# A minibinder for a nematode MANF homolog

The starting design is a helical, 74-residue minibinder that sits against the mesencephalic astrocyte-derived neurotrophic factor (MANF) homolog from Rhabditida.

Target: MVFSDMTWAVNLLVSLFLPYCLYAKRQESCEVCEKVLSDVIGNMAASDRSDASKIDEALREHCGGIKGKESKFCFYIGALPESATSIMNDVVKPLSWSMPVEKVCEKLRTMDSQICELKFDKSIDWKTVDLKKLRVKELKKILEDWGEECKGCTEKSEYVAKIVEMKPKYVKNEL

Starting design: DMFDSLFKVFSANGYQEIFYEFVSYEQWGDPDEEERREIRKQIREILKSLLEEYKKKGDKKTVKIIKELLKELQ

This is the structural model for those sequences.
């Protein structure tokens, strides 16, 4: 009787892989929508997060102060004065019910596919990136996005070294 | 409105996820009428169970809210 319970081992492996399936689905996520809505909700007082009118106000205020892809998202949902149409009720009401941002953004994808086609400029794939092949400008942007300074850096290798040093703090290391 | 009242009752009793499915079919125009009917039926069954629980607790305000929700969801 040498058979250990192979069924138990297989079930444990499946349980460990379920979070990875959810992680893989995040790579298909509506990244600009999720960023904007998460920022708005995260900056609101907890007592205001159940009030659709307060969420609407916070979202419009946030949208008035941003640019780029995030501002284009704001335009699509009707959060800017110049927006031609508005789906704001389809954003703020679900959020007032504590619906996860990811679920709200996924529904918005079915309403207007342009919303989830918005992508931030060039995302770094940390599993495959060769930092030495990036331009110094791109290396500086990584540090700036983390809020880190490379004091006294003049050579590309120094920027690369700083990024490698700080990577464990800002990048989830999944093997 | 009806969705706000339903959310409050369902979230207090651990039914948030089925409330989110209901919203998807009712407010966002899901075309699958059979699935919509099944979710509505499940919502009504949960409300009937909660109605009896709140009657036993003597919570007349919540009982009134659930009765109105059941009327809206016929």
């Amino acid at each position: 009787m040498v058979f250990s319970d192979m069924t138990w081992a297989v079930n444990l492996l499946v349980s460990l892989f379920l979070p990875y399936c959810l992680y893989a689905k995040r790579q298909e996520s509506c990244e600009v929508c999720e960023k904007v809505l998460s920022d708005v909700i995260g900056n609101m007082a907890a007592s205001d997060r159940s009030d659709a009118s307060k969420i609407d106000e916070a979202l419009r205020e946030h949208c008035g102060g941003i640019k780029g892809k995030e501002s284009k998202f704001c335009f699509y949902i009707g959060a800017l004065p110049e927006s031609a149409t508005s789906i704001m009720n389809d954003v703020v009401k679900p959020l007032s019910w504590s619906m996860p941002v990811e679920k709200v953004c996924e529904k918005l994808r079915t309403m207007d596919s342009q919303i989830c086609e918005l992508k931030f400029d060039k995302s770094i794939d940390w599993k495959t990136v060769d930092l030495k092949k990036l331009r110094v400008k791109e290396l500086k942007k990584i540090l700036e996005d983390w809020g880190e300074e490379c004091k006294g850096c003049t050579e590309k290798s120094e920027y690369v070294a700083k990024i490698v040093e700080m990577k464990p703090k800002y990048v989830k290391n999944e093997l | 409105d009806m969705f706000d009242s339903l959310f409050k009752v369902f979230s207090a009793n651990g039914y948030q996820e089925i409330f989110y499915e209901f919203v998807s079919y009712e407010q966002w125009g899901d075309p699958d009428e059979e699935e919509r009917r099944e979710i509505r039926k499940q919502i009504r069954e949960i409300l009937k169970s909660l109605l009896e629980e709140y009657k036993k607790k003597g919570d007349k305000k919540t009982v009134k809210i659930i009765k109105e929700l059941l009327k809206e969801l016929q």

Binder residues F3 and F7 in helix 1, with F19 and V23 in helix 2, surround target W97. Binder D4 hydrogen-bonds to W97 and forms a salt bridge with target K93, while binder Y20 and W28 cover the neighboring surface. Residues numbered above 74 always belong to the target.

Every structure and outcome here reflects a computer model's view of the interface, not a laboratory measurement. Each mutant is made from, and compared with, the best binder so far, called the template.

## Around target W97 and the adjoining loop

F7V shrinks a helix 1 residue that rests against target W97. How does its affinity compare with the template's?

Prediction: It falls short. No reliable pose emerges; valine probably cannot replace the ring's contact with W97.

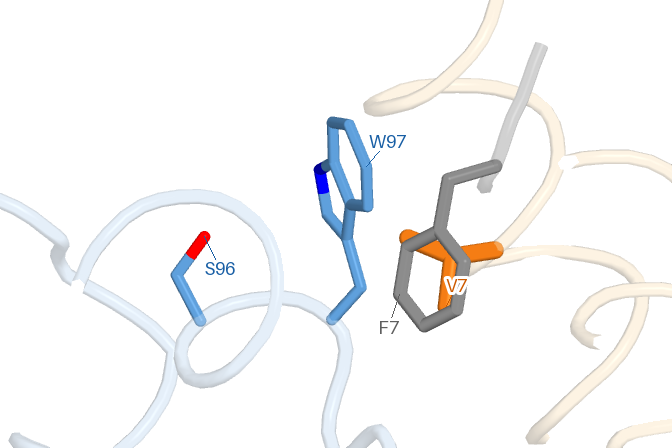
F7V beside target S96 and W97, with the old side chain gray, the new one orange and target residues blue. In every panel, a dashed line is a polar contact in that particular model; the text follows the consensus of the predictions, so the two can differ.

Y20W replaces a helix 2 tyrosine that hydrogen-bonds to the backbone of target W97 and S98 and touches M99 and P100. Does it improve binding?

Prediction: Yes, an improvement, and this becomes the template. W20 keeps the W97 bond and lies against S98, M99 and P100. The pose shifts, and binder E21 gains a salt bridge with target K103. The broader ring may cover this loop better.

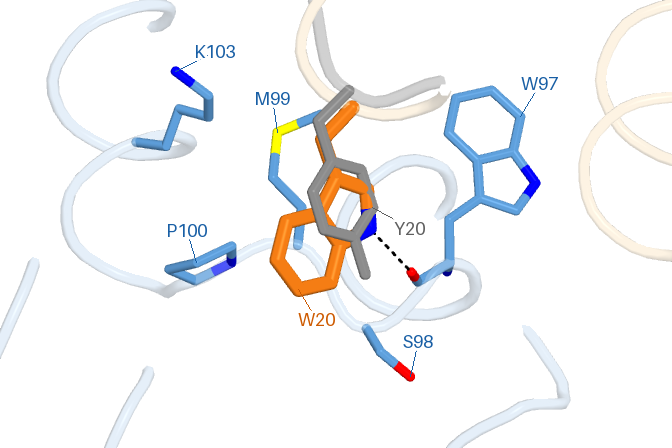
Y20W with target W97, S98, M99, P100 and K103, the old binder laid onto the new pose.

F7V again removes a ring from target W97, now with Q16M, at a helix 2 position that grazes W97 and S98. What's the binding verdict?

Prediction: Unfavorable, with much weaker binding. The pose is uncertain, and this pair alone cannot separate the two effects.

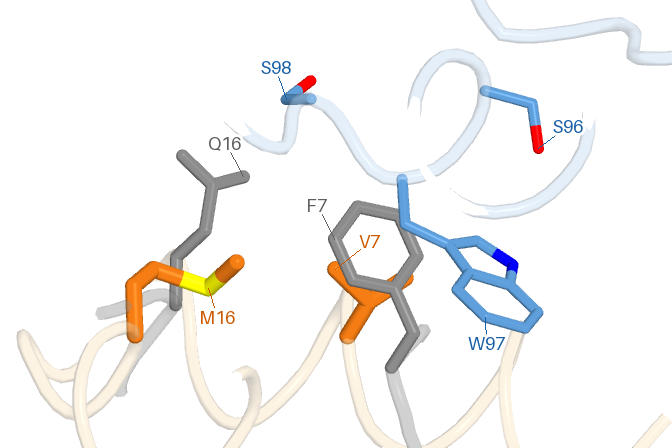
F7V and Q16M near target S96, W97 and S98.

Does F7V alone, trimming the same W97 contact in the W20 template, enhance binding?

Prediction: No, it greatly reduces binding. The binder again has no dependable placement, so the valine suffices for a large loss without Q16M.

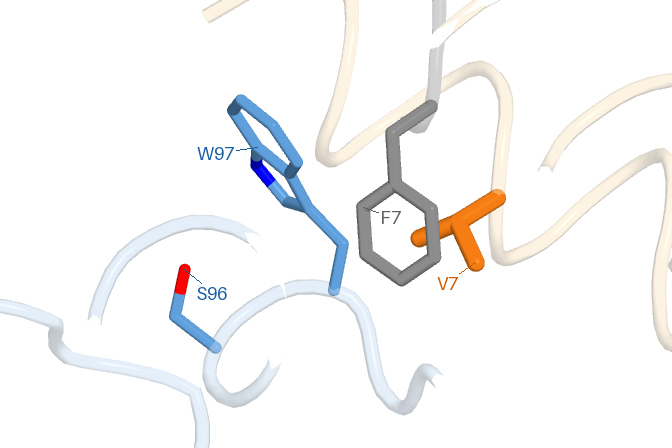
F7V near target S96 and W97.

S24K changes a helix 2 serine that brushes target M99 and K103, and I43V shortens a helix 3 residue with no lasting target contact. If built, would this mutant beat the template?

Prediction: Probably not; they would be about even. Neither new residue holds the target. In a shifted pose, binder Q27 meets W97 while the E21 salt bridge disappears, changes that may offset each other.

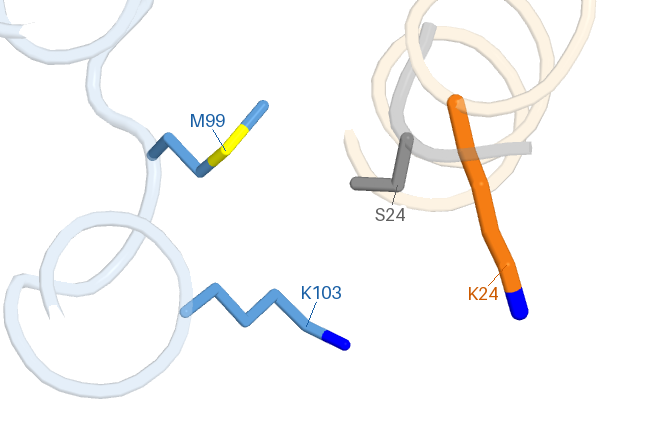
S24K near target M99 and K103.

## The aromatic face and the helix behind it

F7Y adds a hydroxyl to a ring touching target W97, while W28Y shrinks the helix 2 ring lying on P94, M99 and K107. How does this mutant's affinity compare?

Prediction: It falls below the template's. Y7 gains a hydrogen bond to S98, and binder Y28 and Q27 both bond to D90. However, the pose shifts, position 28 leaves M99, and D4 loses its salt bridge. The added bonds apparently do not cover the losses.

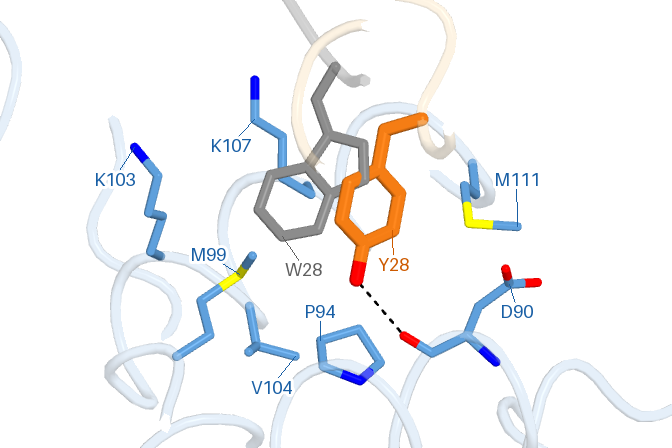
W28Y among target D90, P94, M99, K103, V104, K107 and M111.

I43M alters the helix 3 position that makes no steady contact with the target. Is it an improvement?

Prediction: No, a large regression, with no trustworthy pose. Target contacts do not explain it. Since valine was tolerated alongside S24K, the binder's own packing may prefer a β-branched residue here.

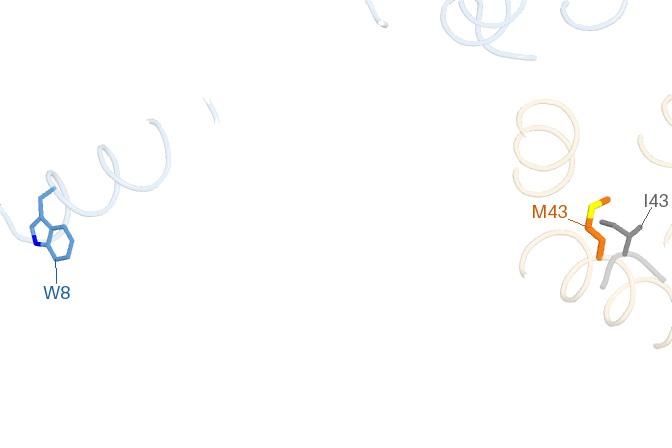
I43M, shown with target W8.

F7Y, on the ring against target W97, now comes with Q27Y, at a helix 2 position that only skims W97. What's the verdict on binding?

Prediction: Favorable, with much stronger binding, and both mutations enter the template. Y7 keeps W97 and hydrogen-bonds to S98. Y27 lies across K93, P94 and W97 and bonds to the N89 backbone. As the pose shifts, W28 gains V104 and a bond to the D90 backbone, binder D30 pairs with K107, and E21 loses K103. The new ring plausibly fills space that glutamine left open, though neither mutation is tested alone.

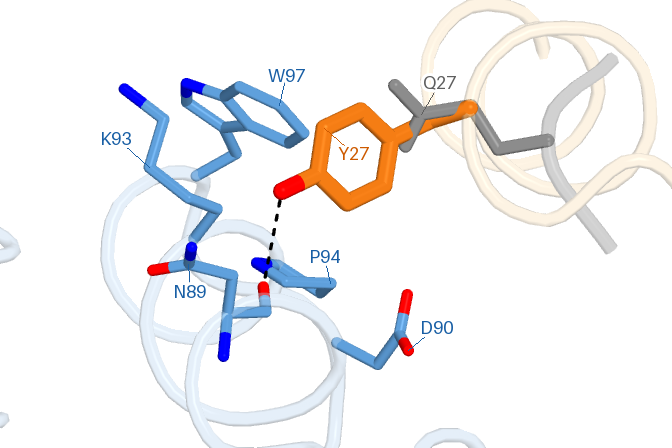
Q27Y with target N89, D90, K93, P94 and W97, the old binder laid onto the new pose.

## The pocket for target W97 and its rim

Y7I removes the ring that touches target W97 and bonds to S98, while S24Y enlarges a serine now without steady target contact. Does the pair enhance binding?

Prediction: No, it reduces binding. I7 still touches W97 and Y24 grazes K107, but the S98 bond and the D4 and D30 salt bridges vanish. As with F7V, this suggests that position 7 prefers a ring.

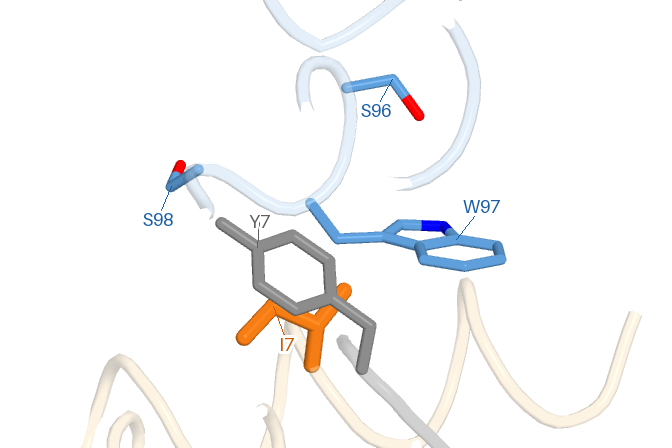
Y7I beside target S96, W97 and S98.

F3N and F19Y change two phenylalanines that press on target W97. Would this mutant, once built, bind better than the template?

Prediction: Probably not; it would fall far short. No convincing pose is found. Added polarity may spoil the hydrophobic pocket, and either mutation could be responsible.

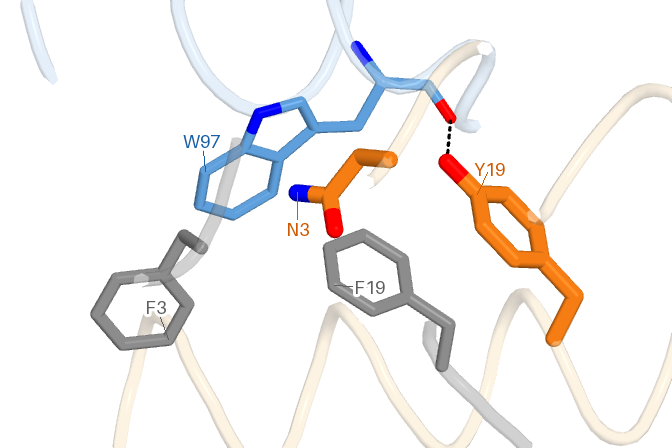
F19Y and F3N around target W97.

D4N neutralizes the aspartate that pairs with target K93 and hydrogen-bonds to W97. How does its affinity compare?

Prediction: It closely matches the template, which keeps D4. N4 retains the hydrogen bond without the salt bridge, suggesting that the charge adds little.

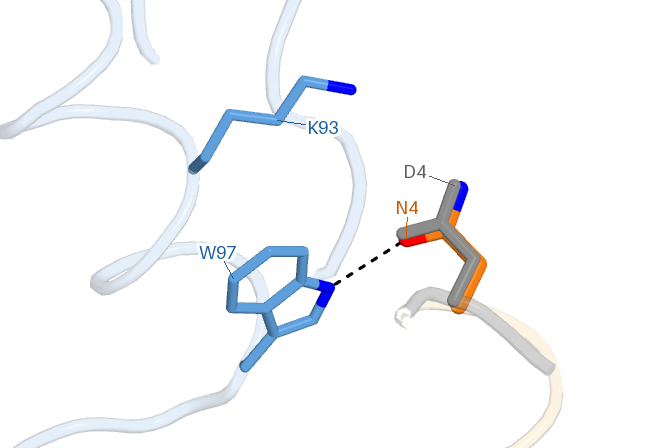
D4N with target K93 and W97.

S24D puts a charge at a position lacking steady target contact. W28S removes the ring spanning target D90, P94, M99, V104 and K107. Is binding improved?

Prediction: No, it regresses sharply, and the binder cannot be placed reliably. Losing the broad tryptophan surface is the likelier cause, although D24 may contribute.

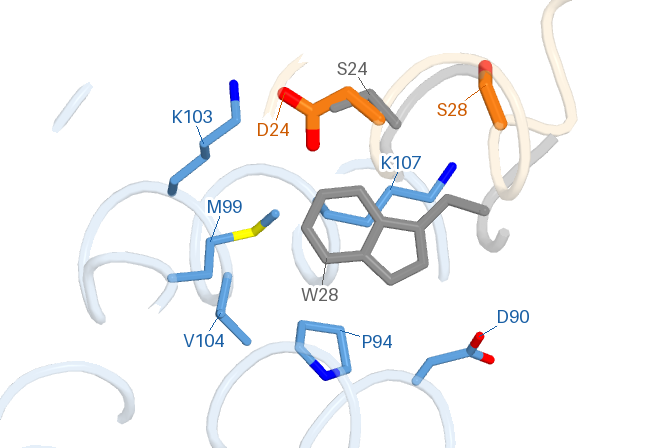
W28S and S24D with target D90, P94, M99, K103, V104 and K107, the mutant laid onto the earlier design's pose.

V23F enlarges a helix 2 residue tucked against target W97 and M99. What's the binding verdict?

Prediction: Unfavorable, with far weaker binding. F23 also reaches P94, but Y27 loses P94 and its N89 bond, and D4 loses K93. The bulkier side chain seems to crowd out its neighbor.

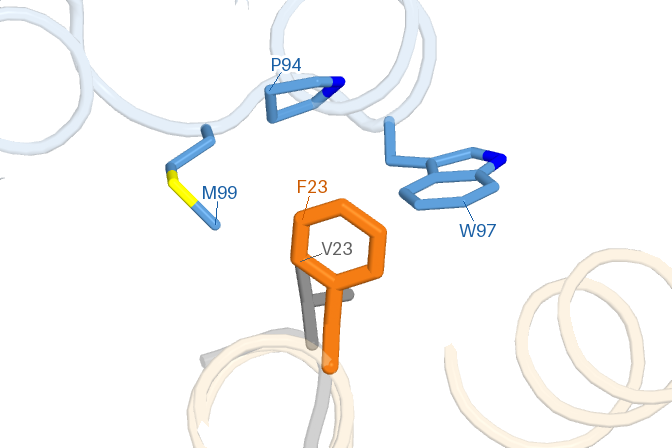
V23F against target P94, W97 and M99.

F19D replaces a ring on target W97 with an acid, and D30N neutralizes the binder loop residue paired with K107. Do they enhance binding?

Prediction: No, they reduce it greatly, leaving the pose unresolved. Burying a charge beside W97 is probably costly, but the effect of D30N is not separated.

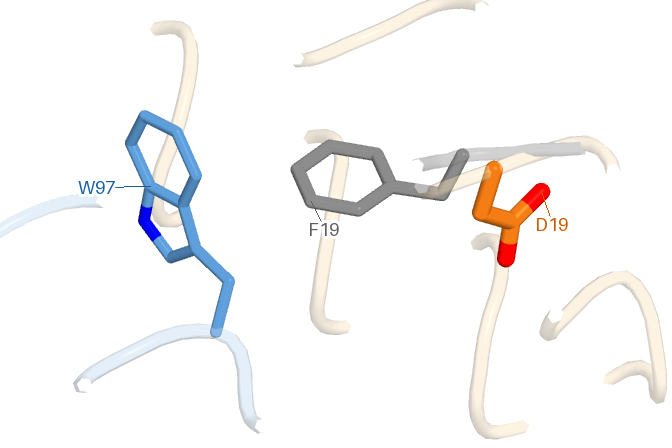
F19D beside target W97.

## The patch around target P94

Y27M replaces the ring that covers target K93, P94 and W97 and bonds to N89. S24G removes a side chain with no stable target contact. If made, would this mutant beat the template?

Prediction: Probably not; it would fall short. M27 keeps only P94 and W97, and W28 loses V104 and its D90 bond. Methionine may fit less well than a flat ring, and glycine may loosen helix 2.

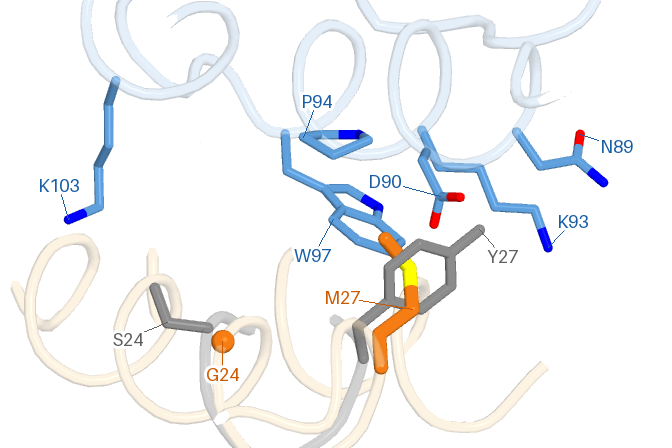
Y27M and S24G with target N89, D90, K93, P94, W97 and K103.

Y27F removes just the hydroxyl that bonds to the target's N89 backbone. Where does its affinity stand?

Prediction: About level with the template, which keeps Y27. F27 still covers K93, P94 and W97, so the ring appears to matter more than the bond.

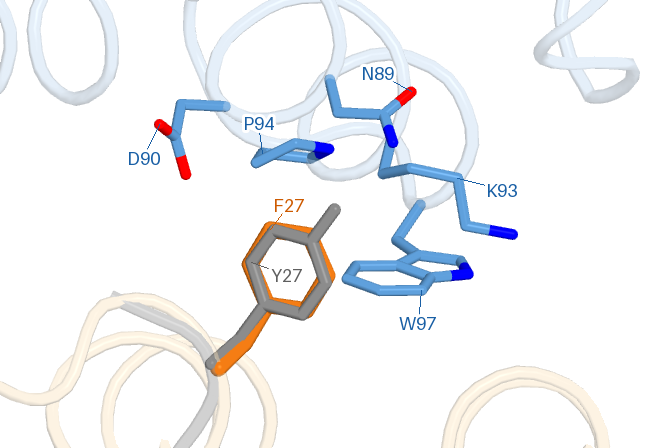
Y27F with target N89, D90, K93, P94 and W97.

Y27W enlarges the ring on target K93, P94 and W97, while W28R replaces the one stretching from D90 to K107. Is this an improvement in binding?

Prediction: No, a large regression. W27 touches P94 and K107 but not W97, R28 finds no lasting contact, and D30 loses its salt bridge. Arginine probably suits this partly hydrophobic, lysine-edged patch poorly, though W27 may share the blame.

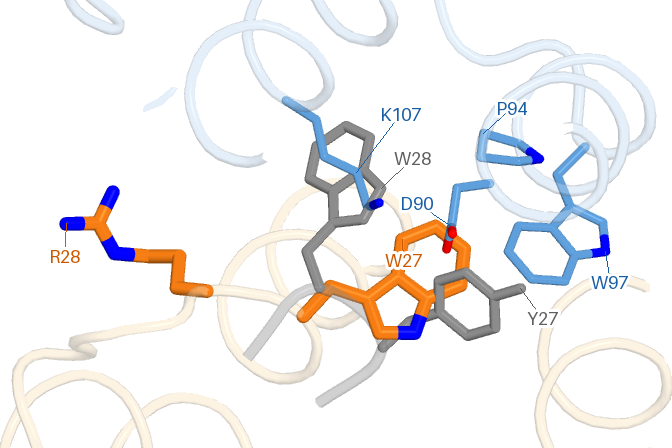
Y27W and W28R with target D90, P94, W97 and K107, the old binder laid onto the new pose.

## The whole interface

The best design carries F7Y, Y20W and Q27Y. It is predicted to bind far better than the starting design, with a confidently modelled interface.

Final design: DMFDSLYKVFSANGYQEIFWEFVSYEYWGDPDEEERREIRKQIREILKSLLEEYKKKGDKKTVKIIKELLKELQ

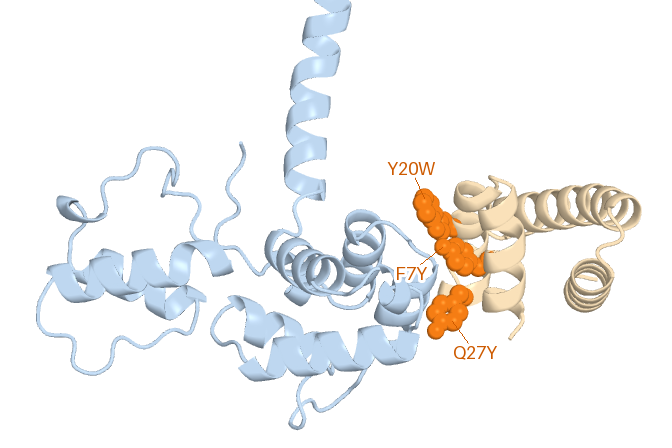
The final complex, with the target pale blue, the binder pale orange and the side chains changed by F7Y, Y20W and Q27Y as orange spheres.

The predictions favor a hydrophobic pocket around target W97, built from binder F3, F19, an aromatic ring at 7 and a compact valine at 23. Around it, they favor tryptophan at 20 on the target's S98–P100 loop, tyrosine or phenylalanine at 27 over K93 and P94, and tryptophan at 28 reaching M99, V104 and K107. The D4 charge and Y27 hydroxyl each look dispensable, while the value of D30's salt bridge is not isolated.

The predictions argue against valine at 7, phenylalanine at 23 and methionine at 43, even though 43 lies off the interface. Paired mutations also caution against polar replacements at 3, 19 and 28. Overall, well-fitted rings appear to count for more than extra polar contacts.